Biochemist: The target is a coil-containing protein from unclassified Caudoviricetes: MINANISFDKAVETVEHYTTPYPKGKNKGKYPLEVSETGFTCFANNLEAIKVCASIGSMSVPSKVEKAEELLKKVDEVYK

The starting minibinder is: SSMLAFEFPFRDADGNTRTLGYFVPASDNVSKDEFRRIHNRAFANFLKEVADDDGAKPLQTKEEAFEEAYRRAQ

In silico complex, binder last:
Amino acid sequence: MINANISFDKAVETVEHYTTPYPKGKNKGKYPLEVSETGFTCFANNLEAIKVCASIGSMSVPSKVEKAEELLKKVDEVYK
Amino acid sequence: SSMLAFEFPFRDADGNTRTLGYFVPASDNVSKDEFRRIHNRAFANFLKEVADDDGAKPLQTKEEAFEEAYRRAQ
């Protein structure tokens, strides 16, 4: 884990934000990276955190590794 | 080098409480003034992100977020 006190769950929420289109308003149907000038850096840093978790492959946190792998696949689908 | 980590809560357009996490590279010996500058830049970027989600809003002021972030970094 990149930071013991900043949860994996928050990195997941951040990456999920960038892989979910906005639900309404002027940007409905757009992914945040289509409109944000600075979102790529936030996305990239959190995605790196997720990749580190997946690569560690800890037996003590198998559900986090499974979630990390699932999320990385979704990122590839969204941004292929 | 080290990572600074900021978690900024907001209410999304559907009314759910969410958080954006900002992990920012920084030197190991960041002064309080430098920590504030890094934090304030991340918070400004966070506000731009929330503004793109029509109906969403931040749940903390900049100063509230800074005080929490600095306290946690101690």

All structures here, and all verdicts on how a change affects binding, are computed rather than measured. What does E49K do to the binder?

Structural biologist: Glu49, on the binder's first helix, hydrogen-bonds to target His17, Tyr18 and Ser36. With lysine, predicted affinity is far lower, and no reliable binding mode emerges. A longer, positive side chain probably cannot replace the carboxylate as a hydrogen-bond acceptor.

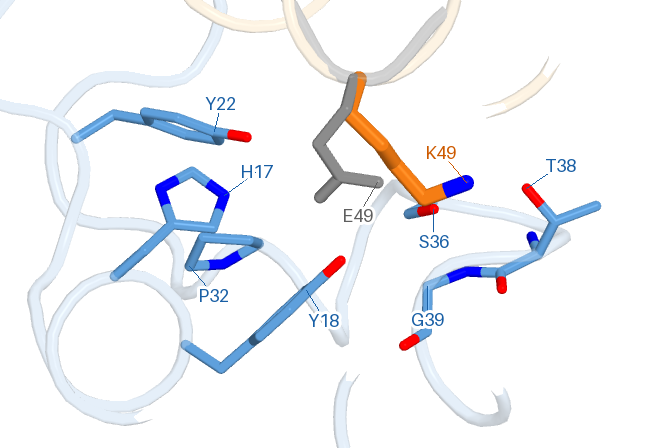
E49K is overlaid on the earlier pose, with the old side chain gray, the new one orange, and target residues including His17, Tyr18 and Ser36 blue. These views use one predicted model apiece and draw its polar contacts as dashes; the text goes by what most predictions agree on, which may be fewer bonds.

Biochemist: What about F10Y with R41S?

Structural biologist: Neither Phe10, on the binder's first strand, nor Arg41, on its first helix, has a lasting target contact. The modelled interface improves, making this candidate the current lead. Tyr10 grazes target His17, Ser41 makes no stable contact, and binder Lys48 gains a salt bridge to target Glu37. That bridge may help, but neither change can be credited alone.

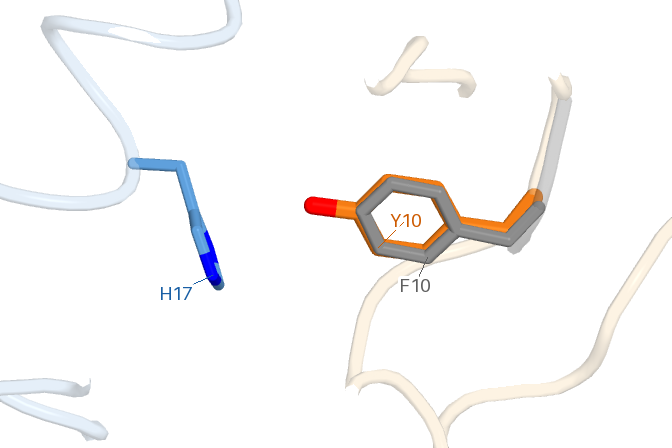
F10Y is shown with target His17.

Biochemist: And adding Y22F?

Structural biologist: Binder Tyr22, on the second strand, rests against target Cys42. The change is predicted to be deleterious. Phenylalanine keeps that contact, so the hydroxyl seems useful in a way the contacts do not explain.

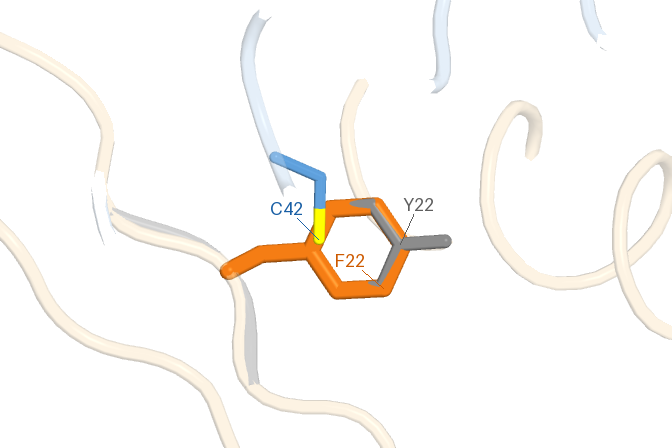
Y22F is shown with target Cys42.

Biochemist: How does D52L fare?

Structural biologist: Asp52, on the binder's first helix, lies against target Tyr22 and Val35, and its backbone hydrogen-bonds to target Asn27. Predicted affinity is higher, so D52L joins the current lead. Leucine keeps those contacts and adds target Ser36, while binder Met3 now meets target Ile2. An aromatic ring and a valine probably suit a nonpolar neighbor better than a charge that must shed water.

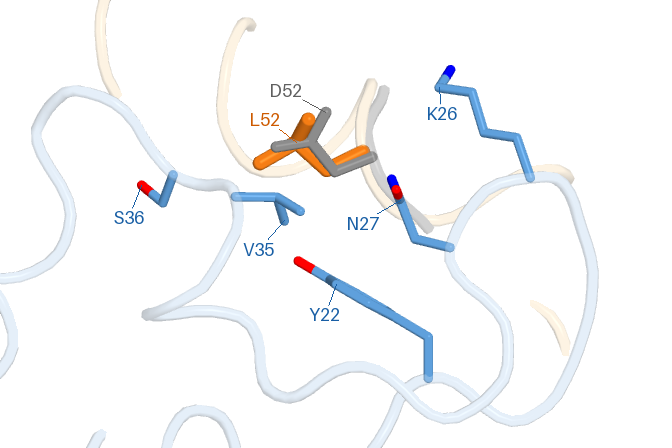
D52L appears among target Tyr22, Lys26, Asn27, Val35 and Ser36.

Biochemist: Suppose A51Y and L52Q come together?

Structural biologist: Binder Ala51 makes a backbone hydrogen bond to target Lys26, next to the leucine's contacts with target Tyr22, Val35 and Ser36. This candidate is a poorer predicted binder. Tyr51 retains the backbone bond, while Gln52 gains a hydrogen bond to target Asn27 but loses Ser36. The extra bond may not repay the loss of leucine's nonpolar surface, though the tyrosine could also cost something.

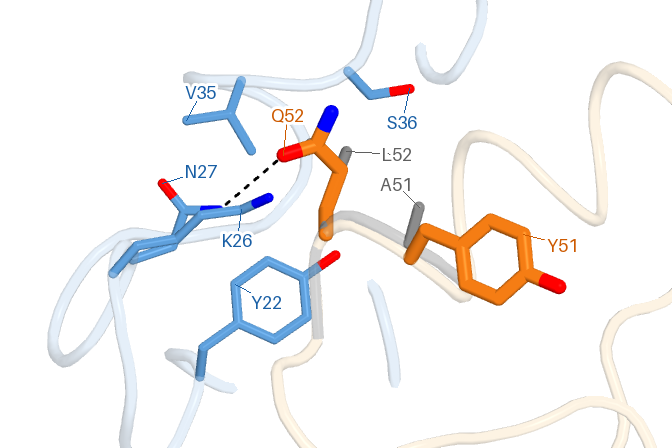
L52Q and A51Y appear with target Tyr22, Lys26, Asn27, Val35 and Ser36.

Biochemist: What happens with E49Y?

Structural biologist: In the current lead, Glu49 still hydrogen-bonds to target His17, Tyr18 and Ser36. Tyrosine is strongly disfavored by the calculation, and the binder cannot be placed with confidence. A bulky, neutral ring is probably a poor substitute for a carboxylate among these polar partners.

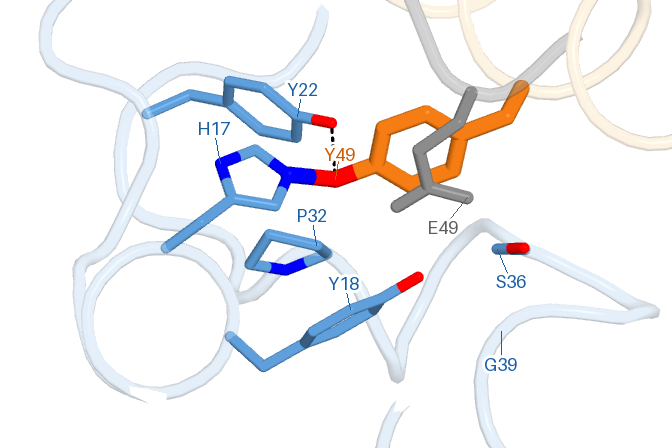
E49Y is shown with target residues including His17, Tyr18 and Ser36.

Biochemist: And G21A combined with E49P?

Structural biologist: Gly21, on the binder's second strand, makes backbone hydrogen bonds to target Thr14 and Asn46, and Glu49 holds the polar network just described. Predicted affinity is much lower, with no dependable model of the complex. Proline removes the carboxylate and tends to disrupt helices, making it a plausible cause, but this pair does not separate the two effects.

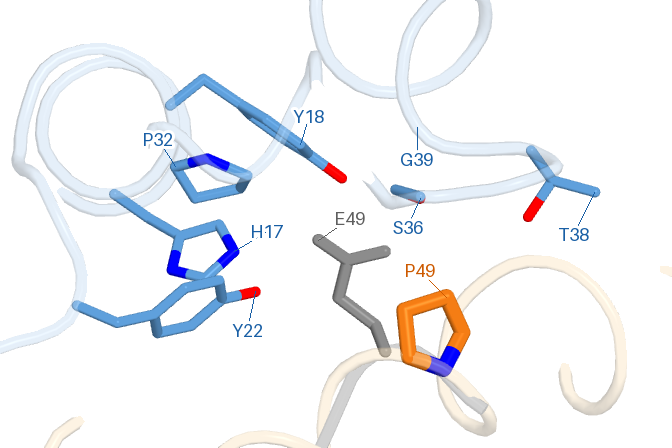
E49P is overlaid on the earlier pose near target His17, Tyr18 and Ser36.

Biochemist: What comes of A13L with L20K?

Structural biologist: Ala13, in a binder loop, touches target Lys24 and hydrogen-bonds to it through the backbone. Leu20, on the second strand, sits against target Thr14 and His17. The pair is predicted to be highly deleterious, and no convincing placement is found. Lysine may bring charge into a snug site, or leucine may crowd the loop.

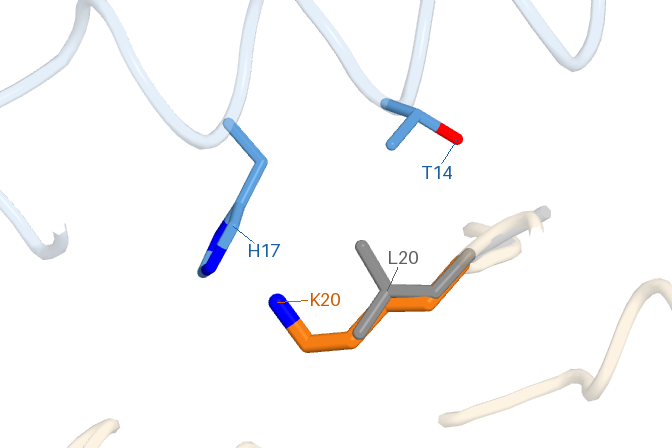
L20K is laid onto the earlier pose beside target Thr14 and His17.

Biochemist: How about Y22R and K48Y?

Structural biologist: Binder Tyr22 contacts target Cys42, and binder Lys48 pairs with target Glu37. The modelled interface deteriorates sharply. Arg22 still reaches the cysteine, but Tyr48 only skims target Val35 through Thr38. The binder also loses Met3's contact with target Ile2, and both Ala51's backbone bond and Asp54's salt bridge to target Lys26. Giving up the ring at 22, the charge pair at 48, or both may loosen the fit.

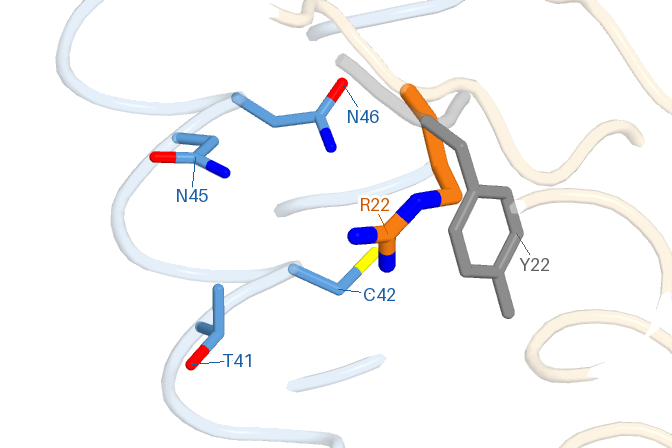
Y22R appears with target Thr41, Cys42, Asn45 and Asn46.

Biochemist: What do Y10F and A51G do together?

Structural biologist: Binder Tyr10 brushes target His17, and Ala51 bonds through its backbone to target Lys26. Predicted affinity is lower than for the current lead. Both contacts survive, so they offer no explanation. Glycine may destabilize the helix, or the missing hydroxyl may matter.

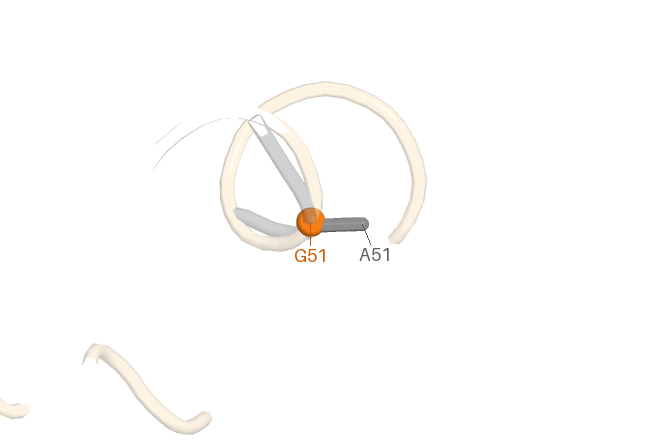
A51G is shown with no target residue near enough to draw.

Biochemist: And Y22F paired with N40D?

Structural biologist: Binder Tyr22 leans on target Cys42, whereas Asn40, on the first helix, has no persistent target partner. The calculation disfavors this candidate. Phe22 keeps the cysteine contact and Asp40 gains none, while binder Met3 loses target Ile2. Since Y22F was disfavored alone, it could account for this result without any effect from N40D.

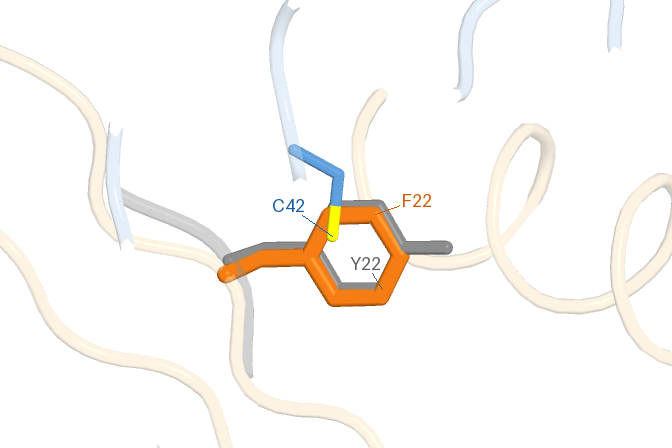
Y22F is drawn beside target Cys42.

Biochemist: What does L20F give?

Structural biologist: Binder Leu20 fits against target Thr14 and His17. With phenylalanine, the candidate is a far poorer predicted binder. Yet the ring keeps both contacts and adds target Tyr18 and Cys42, and binder Phe23 picks up target Ser7. More contacts need not mean a better fit: the ring might strain the region where binder Glu49 also meets the target.

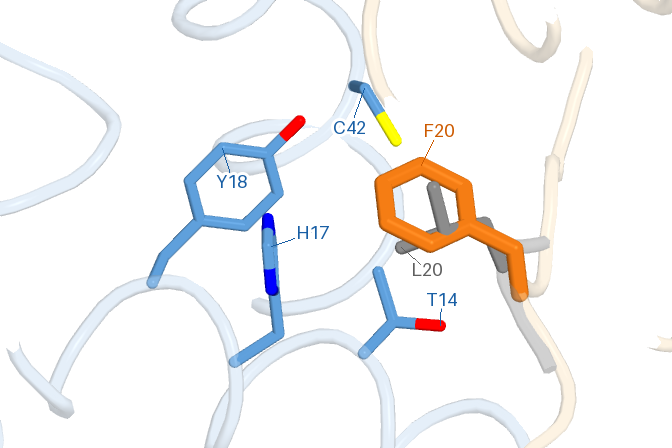
L20F appears among target Thr14, His17, Tyr18 and Cys42.

Biochemist: And R18A?

Structural biologist: Arg18, on the binder's second strand, has only a glancing contact with target Glu13. The change is predicted to be deleterious. Alanine's contact is similarly marginal, so the contacts say little, but a longer-range attraction between opposite charges may be lost.

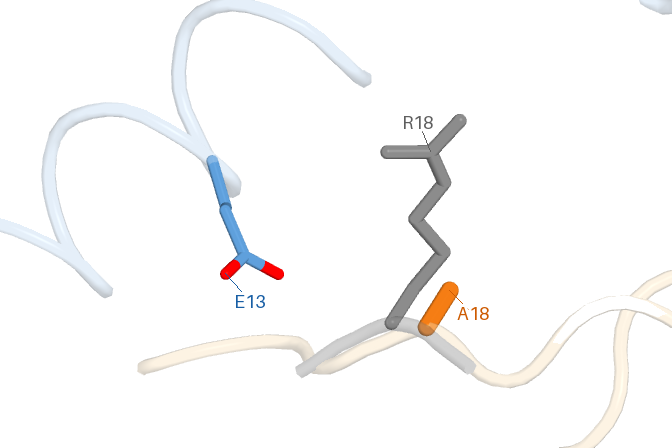
R18A is shown with target Glu13.

Biochemist: How does the candidate with M3V and G21P do?

Structural biologist: Met3, on the binder's first strand, touches target Ile2, and Gly21's backbone bonds to target Thr14 and Asn46. Predicted affinity is far lower, and the binder has no trustworthy position on the target. Proline lacks an amide hydrogen and restricts the backbone, so it probably disrupts those bonds, although valine may contribute.

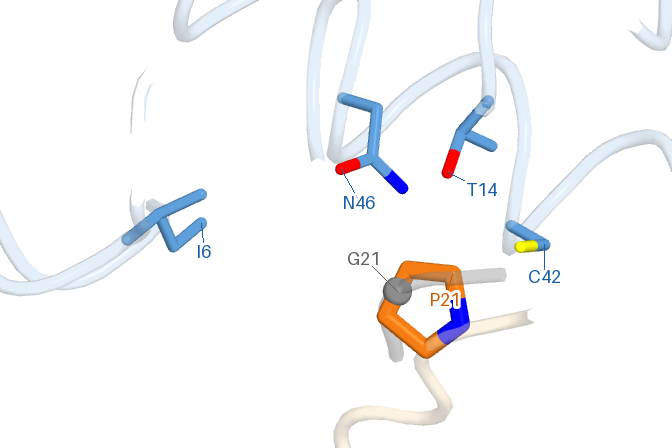
G21P appears with target Ile6, Thr14, Cys42 and Asn46.

Biochemist: What about M3Q and G21A at those same positions?

Structural biologist: Again, Met3 starts against target Ile2, with Gly21 bonded to target Thr14 and Asn46. This candidate is a better predicted binder and becomes the current lead. Ala21 keeps both backbone bonds and adds contact with target Lys10. Gln3 has no regular partner, and binder Glu49 loses its hydrogen bond to target Tyr18. The new methyl may fill a small gap and steady the strand, though glutamine's share is unknown. This also points to proline as the likelier problem when G21A accompanied E49P.

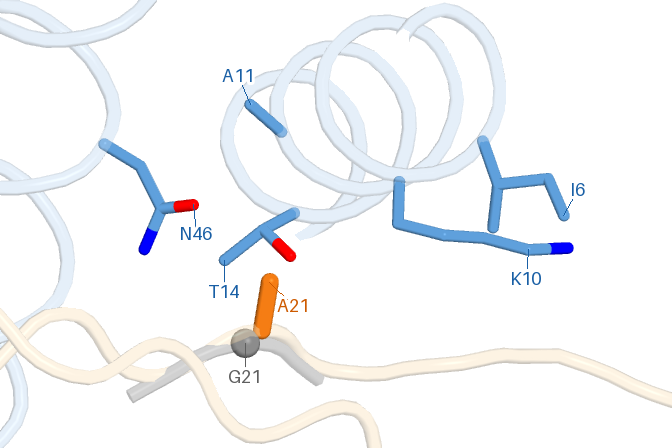
G21A appears among target Ile6, Lys10, Ala11, Thr14 and Asn46.

Biochemist: What follows from E7D with A51G?

Structural biologist: Glu7, on the binder's first strand, lies along target Lys10, and Ala51 has its backbone bond to target Lys26. The pair is heavily disfavored by the calculation, leaving the bound arrangement uncertain. Aspartate keeps the charge but shortens the reach, and glycine may loosen the helix. Either or both could be responsible.

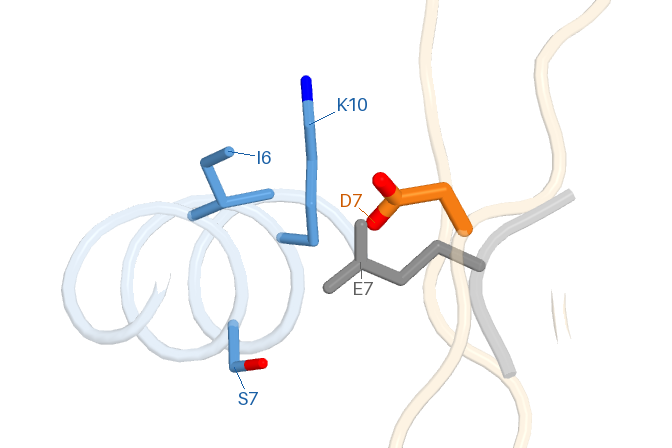
E7D is overlaid on the earlier pose beside target Ile6, Ser7 and Lys10.

Biochemist: And E7V with E49F?

Structural biologist: Binder Glu7 contacts target Lys10, while Glu49 hydrogen-bonds to target His17 and Ser36 and rests on Tyr18. The modelled interface deteriorates greatly. Val7 and Phe49 retain the packing, but those hydrogen bonds vanish. Binder Tyr10 and Arg18 settle against target His17 as Leu20 leaves it. Binder Thr19 gains a hydrogen bond to target Glu13 but loses Lys10, and binder Asn45 loses target Thr38. Removing the carboxylate at 49 is the likeliest cause, given the other replacements there, though E7V is not tested alone.

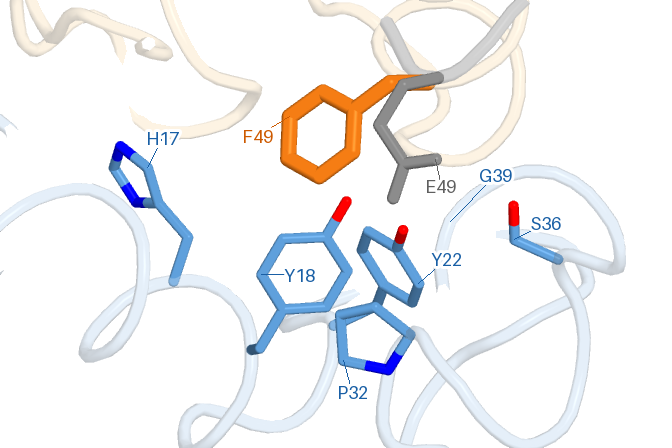
E49F is shown with target residues including His17, Tyr18 and Ser36.

Biochemist: Which design comes out best overall?

Structural biologist: The one carrying M3Q, F10Y, G21A, R41S and D52L, a far better predicted binder than the start, with a confidently modelled interface: SSQLAFEFPYRDADGNTRTLAYFVPASDNVSKDEFRRIHNSAFANFLKEVALDDGAKPLQTKEEAFEEAYRRAQ

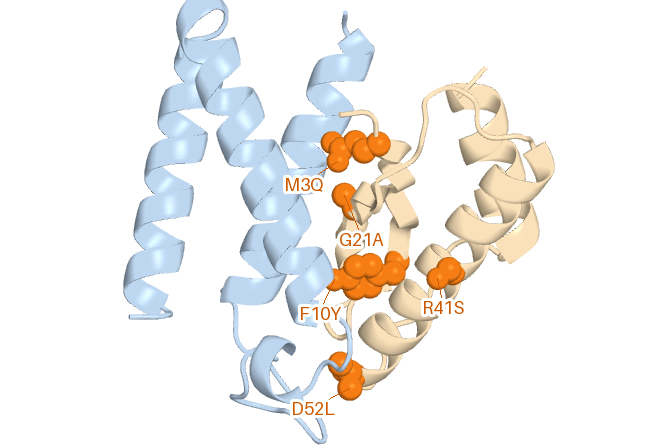
The whole final complex has the target in pale blue and the binder in pale orange, with side chains that differ from the start as orange spheres.

Biochemist: So what does this target want from a binder?

Structural biologist: The predictions favor an interface carried mainly by the binder's second strand and first helix. On the helix, they favor glutamate at 49, hydrogen-bonded to target His17 and Ser36, and nonpolar leucine at 52, against target Tyr22 and Val35. Binder Ala51 and Asp54 hold target Lys26, while Ala13 and Asp14 in another part of the binder engage target Lys24.

Along the strand, binder residues 19, 21 and 23 make backbone hydrogen bonds to target Glu13, Thr14, Asn45 and Asn46. The preferred side chains are arginine at 18, leucine at 20, a small residue such as alanine at 21, and tyrosine at 22, with Phe23 resting on target Asn45, Asn46 and Ala49.

The clearest things to avoid are replacing binder Glu49, enlarging Leu20 to phenylalanine and removing the hydroxyl of binder Tyr22. On the weaker evidence of paired changes, the predictions also favor keeping Glu7 and Lys48, and avoiding lysine at 20, proline at 21 and glycine at 51.